The target is an SRPBCC domain-containing protein from Actinomycetota, and the sequence used may be just one domain of it. The site is a mostly acidic surface of loops, flanked by strands and a helix, and the binder is a nanobody.

Target: MAGSTGRNNDIISLRIVTQFPAEAARIFSIIGDGGQWPETLDPRILKRNPNSRVIAALADFSRPEFTIEPNTEGCEVTLLHDLIQNDEDRNEYQKLWSAWFKTINKRVTV

Starting nanobody: QVQLVESGGGLVQAEGSLRLSCLVSGDRFGMYLLGWYRQAPGKQREFVARIDSYGDTKYADSVRGRFTISKDNSKKTLYLQMGSLQPEDTAVYYCRLGFIREYWGQGTQVTVSS

Structure prediction before any mutation:
């Protein structure tokens, strides 16, 4: 009988794409400020490319990367959150990021 | 699953000191954003102090210079050293930790008599 229990070393990632009715600079002013992130996270911002990209490290060593691309409707933000430790964390991150993006959308839809 | 158990509360005279402890279950203690909050009777729960996974601290203005937050990763314990206590510090003190989602302890009563 093979005891093939799951391996926890697989790389797990999460991808969310969201359209905002706001200019890239306004979205960058929120996402590029770690103090405005969900309050259970305490990001270390690793890279900021003005109006286009933010990369951070979280305490679990996972790496969210936001790419902001202007378009005719405002801007599109792609979150690629890499190096997540397990599926349960990914599911919790999905809920957390989705709720935060809804909050951002409400702020910028006026 | 994560559990938090606060201890160290009690009755103390003004200008006295207390040390609160919060024992955290689980393997991920070093990853958590850890903090203390307090709630006085008839008031909303308010922030007191926090320490992040990198060891950086933040304090409410009302406690800066009097309270010190610290942690011991080997004991999985968060501490709050409270000095120069005043009656206004009377509250239930709650341990909180955050990582993706947040967890709260049950609280420990601190009463400062004049």
């Amino acid at each position: 009988m093979a005891g093939s229990t799951g391996r926890n070393n697989d790389i797990i990632s999460l991808r969310i794409v969201t359209q905002f009715p706001a200019e890239a600079a306004r979205i960058f002013s929120i996402i590029g400020d770690g103090g405005q992130w969900p309050e259970t996270l305490d990001p270390r911002i690793l890279k900021r490319n003005p109006n286009s990209r933010v990369i951070a490290a979280l305490a679990d060593f996972s790496r969210p990367e936001f790419t902001i691309e202007p378009n005719t409707e405002g801007c599109e933000v792609t979150l690629l959150h890499d190096l997540i430790q397990n599926d349960e964390d990914r599911n919790e991150y999905q809920k957390l990021w989705s709720a935060w993006f809804k909050t951002i959308n409400k702020r910028v839809t006026v | 699953q994560v559990q938090l158990v606060e201890s160290g509360g009690g009755l103390v005279q003004a200008e006295g000191s207390l040390r609160l402890s919060c024992l955290v279950s689980g393997d991920r203690f070093g990853m958590y954003l850890l903090g203390w909050y307090r709630q006085a009777p008839g008031k909303q729960r308010e922030f007191v102090a926090r320490i992040d996974s990198y060891g950086d601290t933040k304090y409410a203005d009302s406690v800066r210079g009097r309270f010190t937050i610290s942690k011991d990763n080997s004991k999985k314990t968060l501490y709050l050293q409270m000095g120069s206590l005043q009656p206004e510090d009377t509250a239930v003190y709650y341990c909180r930790l955050g990582f993706i989602r947040e967890y709260w302890g049950q609280g420990t009563q601190v009463t400062v008599s004049s």

Numbering runs sequentially along each chain, with no antibody scheme. All structures and binding outcomes here are computed, with no affinity measurements behind them. Mutations are always in the nanobody, and each trial starts from, and is compared with, the best design so far.

Trial 1 combines Asp52Gly in CDR2 with Ile100Pro in CDR3, and is predicted to bind worse. Asp52 sits uncomfortably near the target's like-charged Asp42, while Ile100 rests against the target helix and hydrogen-bonds to Thr40 through its backbone. Proline lacks a backbone NH and restricts the loop, which may outweigh any charge relief. The variant has no reliable pose, so its contacts are unknown.

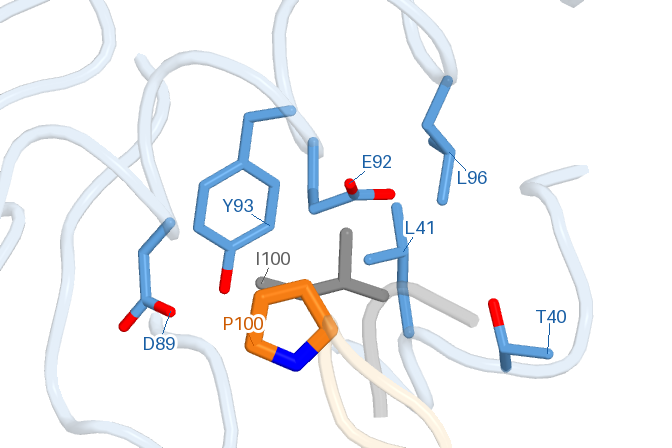
Ile100Pro near target Thr40 and Tyr93, with the old side chain gray, the new one orange and target residues blue. Throughout, dashed lines are the polar contacts of just the one model drawn; the text follows the consensus of the predictions, so the two can differ.

Trial 2 makes Leu33Asn in CDR1, Tyr54Phe in CDR2 and Gly98Lys in CDR3. Predicted binding is improved, and all three are carried forward. Leu33 and Gly98 only graze the target, whereas Asn33 hydrogen-bonds to its Asp42, and Lys98 forms a salt bridge with Glu39 and a hydrogen bond to that residue's backbone. Phe54 lies against target Arg44, as the tyrosine does. Donors and positive charge plausibly suit this acidic loop, though no mutation is isolated.

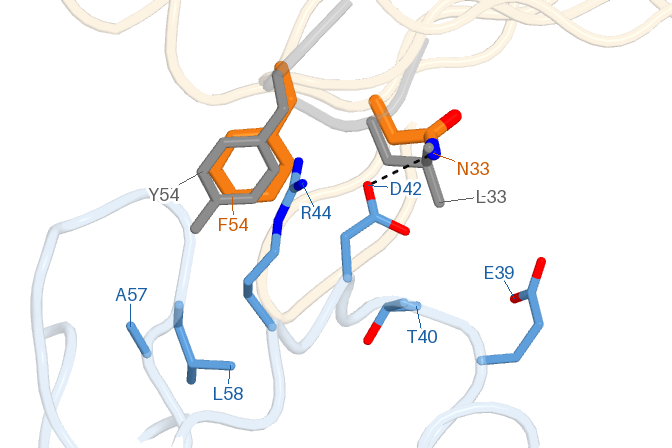
Tyr54Phe and Leu33Asn with target Asp42 and Arg44.

Trial 3 tries Arg28Asn in CDR1, Asp52Arg and Phe99Arg in CDR3, and predicted affinity falls. Asparagine cannot keep Arg28's salt bridge to target Asp89, and Phe99's ring no longer covers Asp60. With no dependable pose the cause is open, but extra arginines are evidently no guarantee on an acidic site.

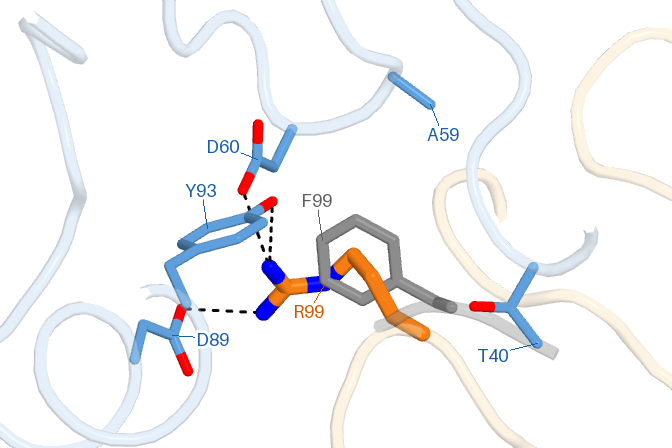
Phe99Arg beside target Asp60 and Asp89.

Trial 4 brings Arg28Lys, Met31Leu in CDR1 and Asp52Asn. Predicted binding is essentially unchanged, so none is kept. Asn52 removes the repulsion with target Asp42, and Leu31 touches Ala59 as well as Asp60. Lys28 still hydrogen-bonds to Gln85 but loses the Asp89 salt bridge, and the nanobody's Arg96 lets go of Glu39. The gains and losses seem to cancel.

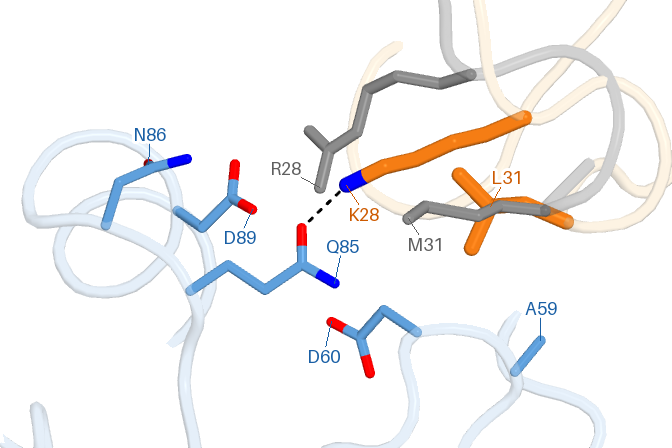
Met31Leu and Arg28Lys near target Asp60, Gln85 and Asp89.

Trial 5, with Phe54Ser, Lys98Gly and Ile100Val, gives a large predicted loss. Every side chain shrinks, removing the ring on target Arg44, the charge at Glu39 and some bulk against the helix. No convincing complex emerges to apportion the blame.

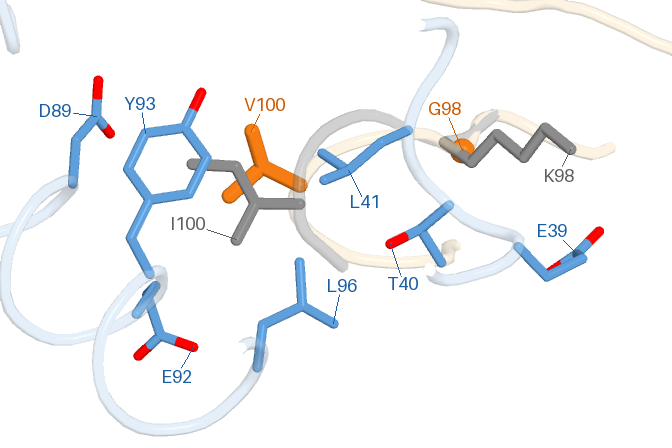
Ile100Val and Lys98Gly with target Glu39, Thr40 and Tyr93.

Trial 6 makes Met31Arg, Asn33Leu and Lys98Gly, and is predicted to bind far worse. The two reversions give up the polar bonds to target Asp42 and Glu39. Arg31 could in principle pair with Asp60, but the placement is too uncertain to show it.

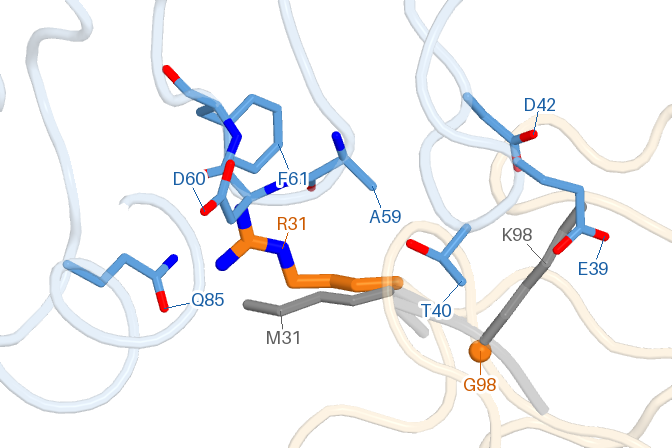
Met31Arg and Lys98Gly near target Asp60 and Glu39.

Trial 7 is Phe54Arg alone, which is predicted to weaken binding. A flat ring suits the face of target Arg44, and a second positive charge there probably repels it, although no firm pose confirms this.

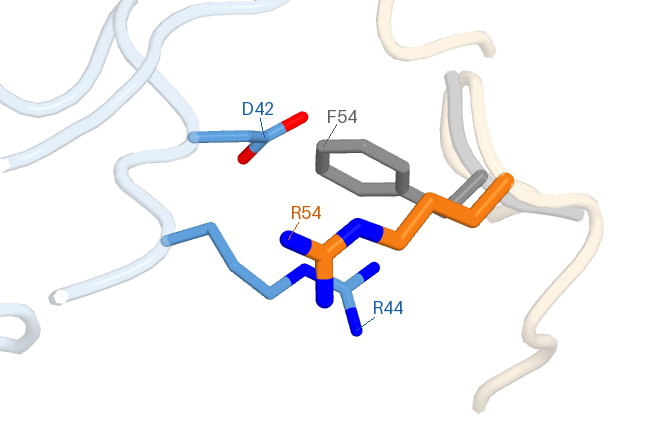
Phe54Arg next to target Arg44 and Asp42.

Trial 8 pairs Ser53Tyr in CDR2 with Ile100Thr, and predicted affinity falls sharply. Ser53 just brushes target Asp42 and Ala59, where a tyrosine may not fit, and threonine offers the helix less nonpolar surface. Either could explain the lack of a settled pose.

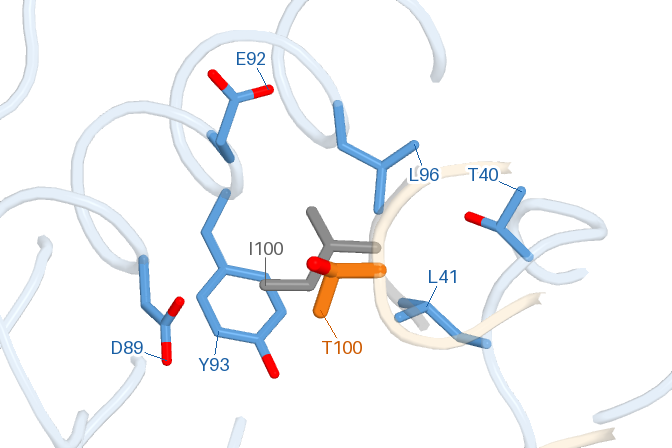
Ile100Thr by target Asp89, Glu92 and Tyr93.

Trial 9 combines Met31Leu with Phe99Asn for a predicted gain, and becomes the best design so far. Leu31 extends methionine's contact with target Asp60 to Phe61 and Gln85. Position 99 trades its Asp60 contact for a backbone hydrogen bond to Thr40, while Ile100 loses its own, and Arg28 releases Gln85.

CDR2 also settles differently: Arg50 pairs with target Asp42, Ser53 hydrogen-bonds to the Ala59 backbone, and Asp52 exchanges its repulsion with Asp42 for a salt bridge to Arg44. The benefit may lie in this wider rearrangement. Met31Leu also appears in trial 4 with no net predicted gain, so context seems to matter.

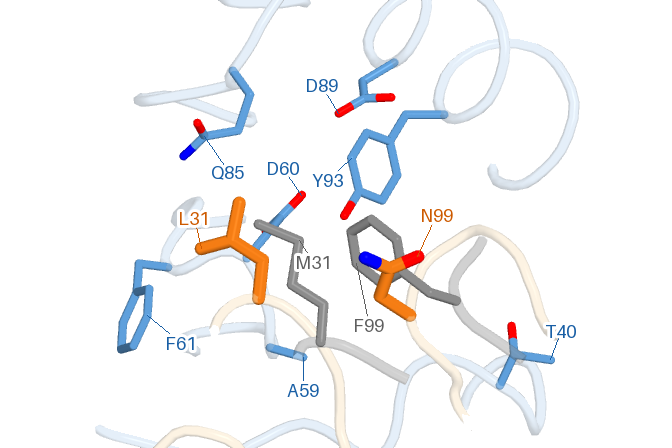
Met31Leu and Phe99Asn with target Thr40, Asp60, Phe61 and Gln85.

Trial 10 makes only Phe54Gly, and predicted binding is greatly reduced. The ring by now lies against target Arg44, Ala57 and Phe61. Glycine removes that packing and may loosen the loop, and the complex is no longer well defined.

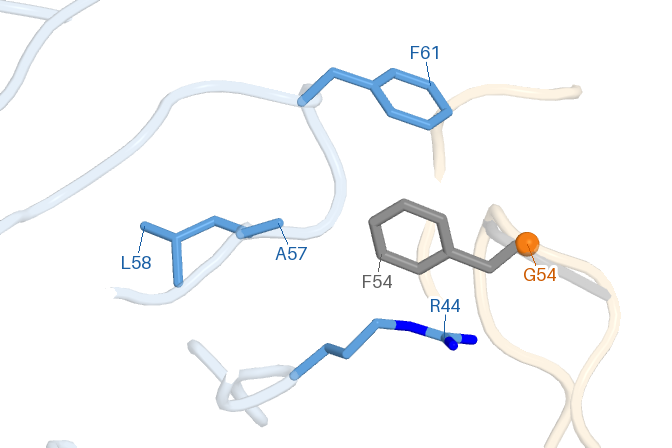
Phe54Gly facing target Arg44, Ala57 and Phe61.

Trial 11 tries Asp56Met in CDR2 with Ile100Lys, and is predicted to bind much worse. Methionine forfeits Asp56's salt bridge to target Arg44. Lysine might seem a match for Glu92, but it replaces a branched hydrophobe that also touches Tyr93. Without a trustworthy pose, the effects cannot be separated.

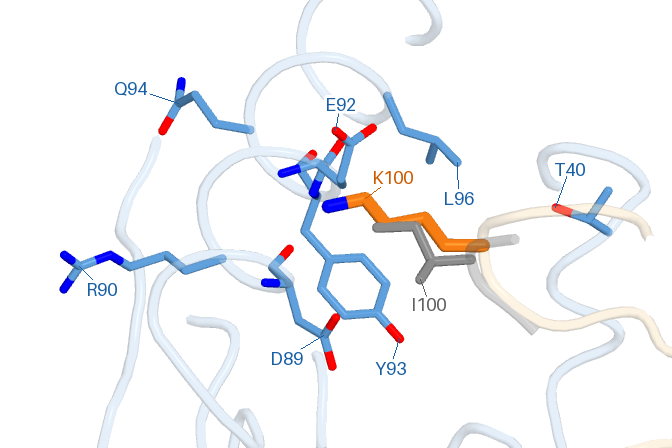
Ile100Lys near target Asp89, Glu92 and Tyr93.

Trial 12 makes Ser53Ala, Phe54Tyr and Lys98Gly, and the predicted loss is large. Alanine lacks the hydroxyl that likely bonds to the target's Ala59 backbone, and glycine drops the Glu39 salt bridge. This variant's placement is uncertain, but Tyr54 is accommodated in the starting design, so it need not be the culprit.

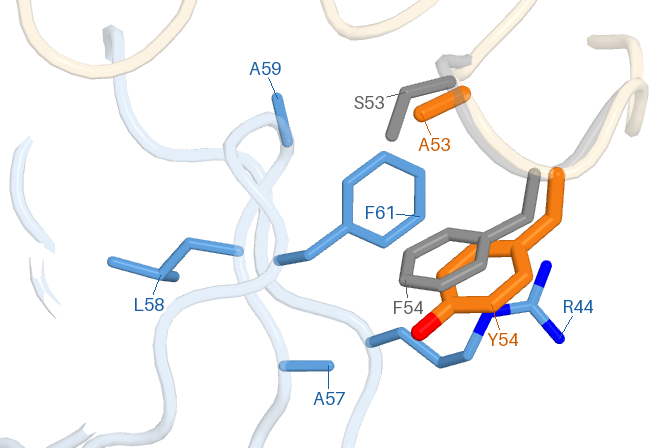
Phe54Tyr and Ser53Ala with target Arg44, Ala59 and Phe61.

With Leu31Arg and Phe54Gly in trial 13, predicted affinity drops steeply. Both side chains that are replaced touch target Phe61, and no clear pose remains. Phe54Gly alone already gives a large predicted loss, so this says little about Arg31.

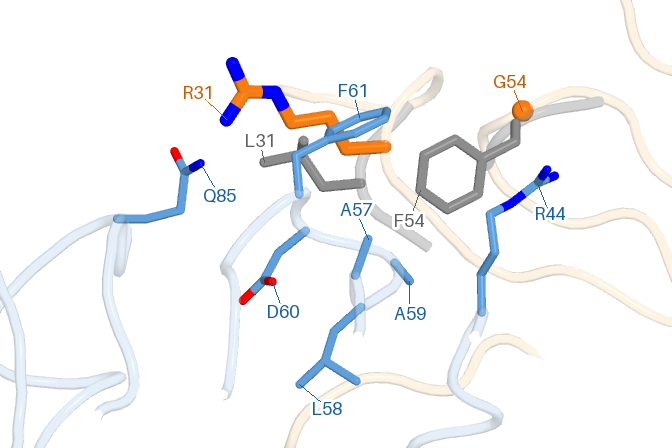
Leu31Arg and Phe54Gly around target Arg44, Asp60 and Phe61.

Trial 14, Asn33Phe with Ile100Val, is predicted to weaken binding greatly. Asn33 only skims target Leu41, Asp42 and Ala59 at this stage, yet there may be no room for a ring. Valine may also fall short of Glu92 and Tyr93. No reliable pose tests either idea.

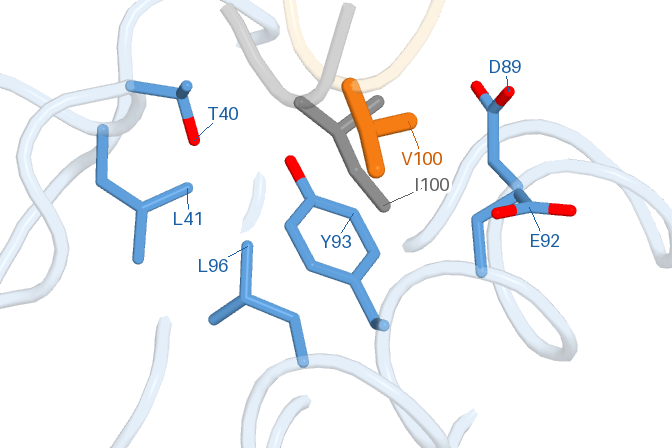
Ile100Val beside target Glu92, Tyr93 and Leu96.

Trial 15 combines Leu31Arg, Tyr32Met in CDR1 and Phe54Val, and predicted binding is much reduced. Tyr32 hardly reaches target Ala59, so losing the leucine and the ring around Phe61 is the likelier cause, though the binding mode is unresolved.

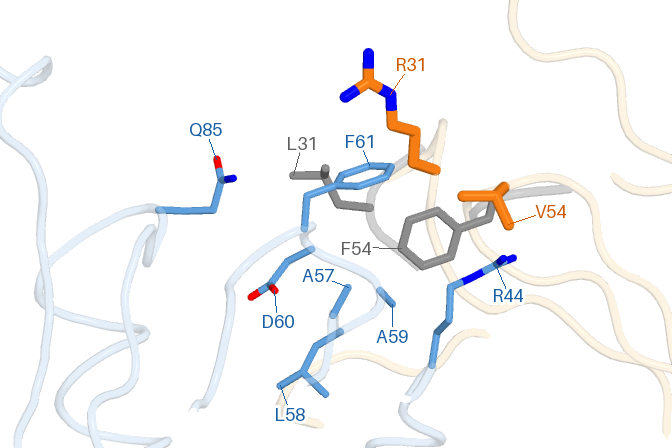
Leu31Arg and Phe54Val near target Arg44, Asp60 and Phe61.

Trial 16 is Glu102Ala alone, in CDR3. Predicted affinity rises, and the mutation is kept. Glu102 touches target Thr40 but brings its negative charge close to Glu39. Alanine makes almost no contact, so relief of that repulsion probably explains the result. Nearby, Ile100 regains its backbone bond to Thr40, and Arg101 switches its salt bridge from target Asp89 to Glu92.

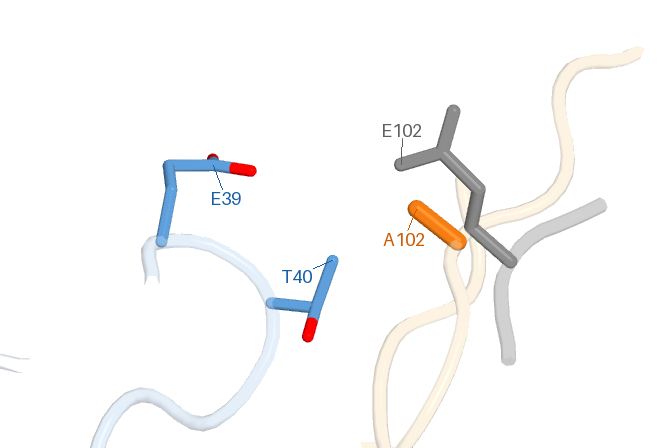
Glu102Ala with target Glu39 and Thr40.

Trial 17 makes Leu31Met and Phe54Asp, for a large predicted loss. Aspartate could pair with target Arg44, but the nanobody's Asp52 and Asp56 already do, and it cannot replace the ring against Ala57 and Phe61. Undoing Leu31 may contribute too, as no firm pose separates them.

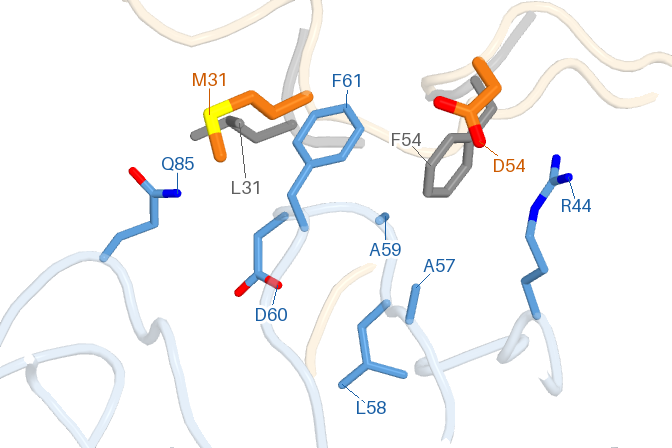
Leu31Met and Phe54Asp by target Arg44, Asp60 and Phe61.

Trial 18, with Lys98Gly, Asn99Gln and Ile100Val, is predicted to bind far worse. All three positions hold the target's Glu39 and Thr40 loop. The pose is uncertain, but losing lysine's charge and freeing the backbone could unsettle this whole stretch.

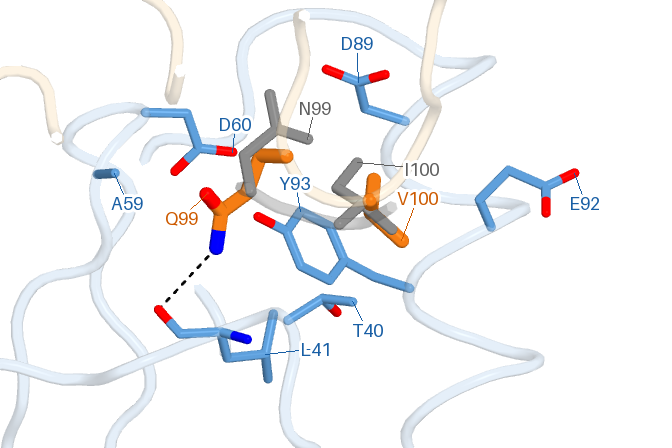
Ile100Val and Asn99Gln near target Thr40, Asp60 and Tyr93.

Trial 19 pairs Arg28Asn with Phe54Leu, and predicted binding is sharply reduced. The salt bridge to target Asp89 goes, and leucine, though hydrophobic, offers Arg44 and Phe61 no aromatic face. Either may account for the absence of a clear pose.

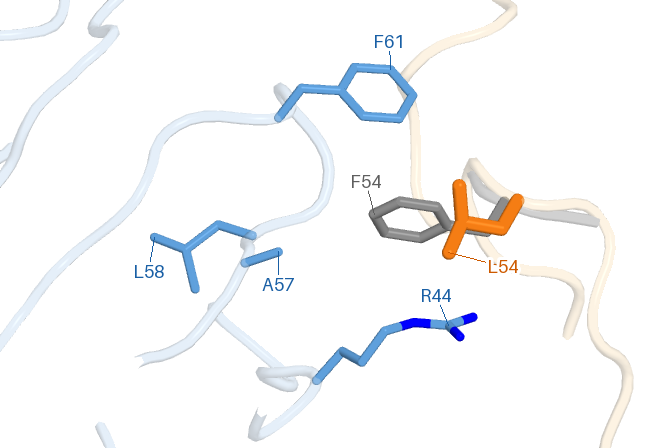
Phe54Leu with target Arg44, Ala57 and Phe61.

The overall best is the trial 16 design, carrying Met31Leu, Leu33Asn, Tyr54Phe, Gly98Lys, Phe99Asn and Glu102Ala. It is predicted to bind far better than the start, with moderate confidence in the modelled interface.

Final nanobody: QVQLVESGGGLVQAEGSLRLSCLVSGDRFGLYNLGWYRQAPGKQREFVARIDSFGDTKYADSVRGRFTISKDNSKKTLYLQMGSLQPEDTAVYYCRLKNIRAYWGQGTQVTVSS

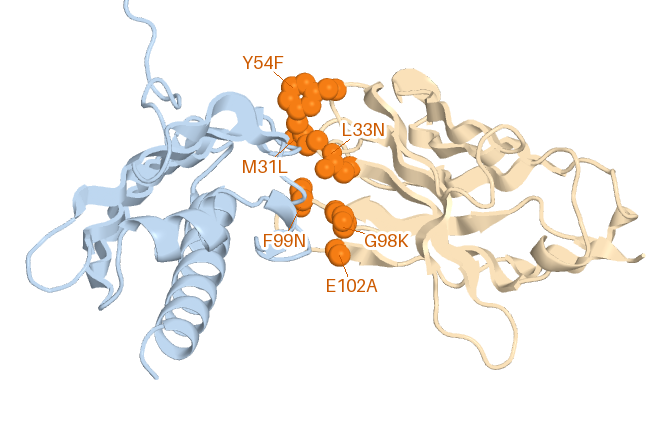
The final complex, with the target pale blue, the nanobody pale orange and side chains that differ from the start as orange spheres.

The predictions favor matching charge locally. On the nanobody, Arg96 and Lys98 meet target Glu39, Arg50 and Asn33 meet Asp42, and Arg28 and Arg101 meet Asp89 and Glu92. The target's Arg44 takes the opposite treatment, from Asp52 and Asp56. They also favor an aromatic ring at 54 and leucine at 31 around target Phe61, a small hydrogen-bonding residue at 53, and isoleucine at 100 against the helix, with the backbone of 99 and 100 bonded to Thr40.

The clearest things to avoid, each tested alone, are glutamate at 102 and glycine or arginine at 54. Removing Lys98, replacing Ile100 and putting large rings at 33 or 53 also accompany predicted losses, but only in combination with other mutations, so those warnings are less certain.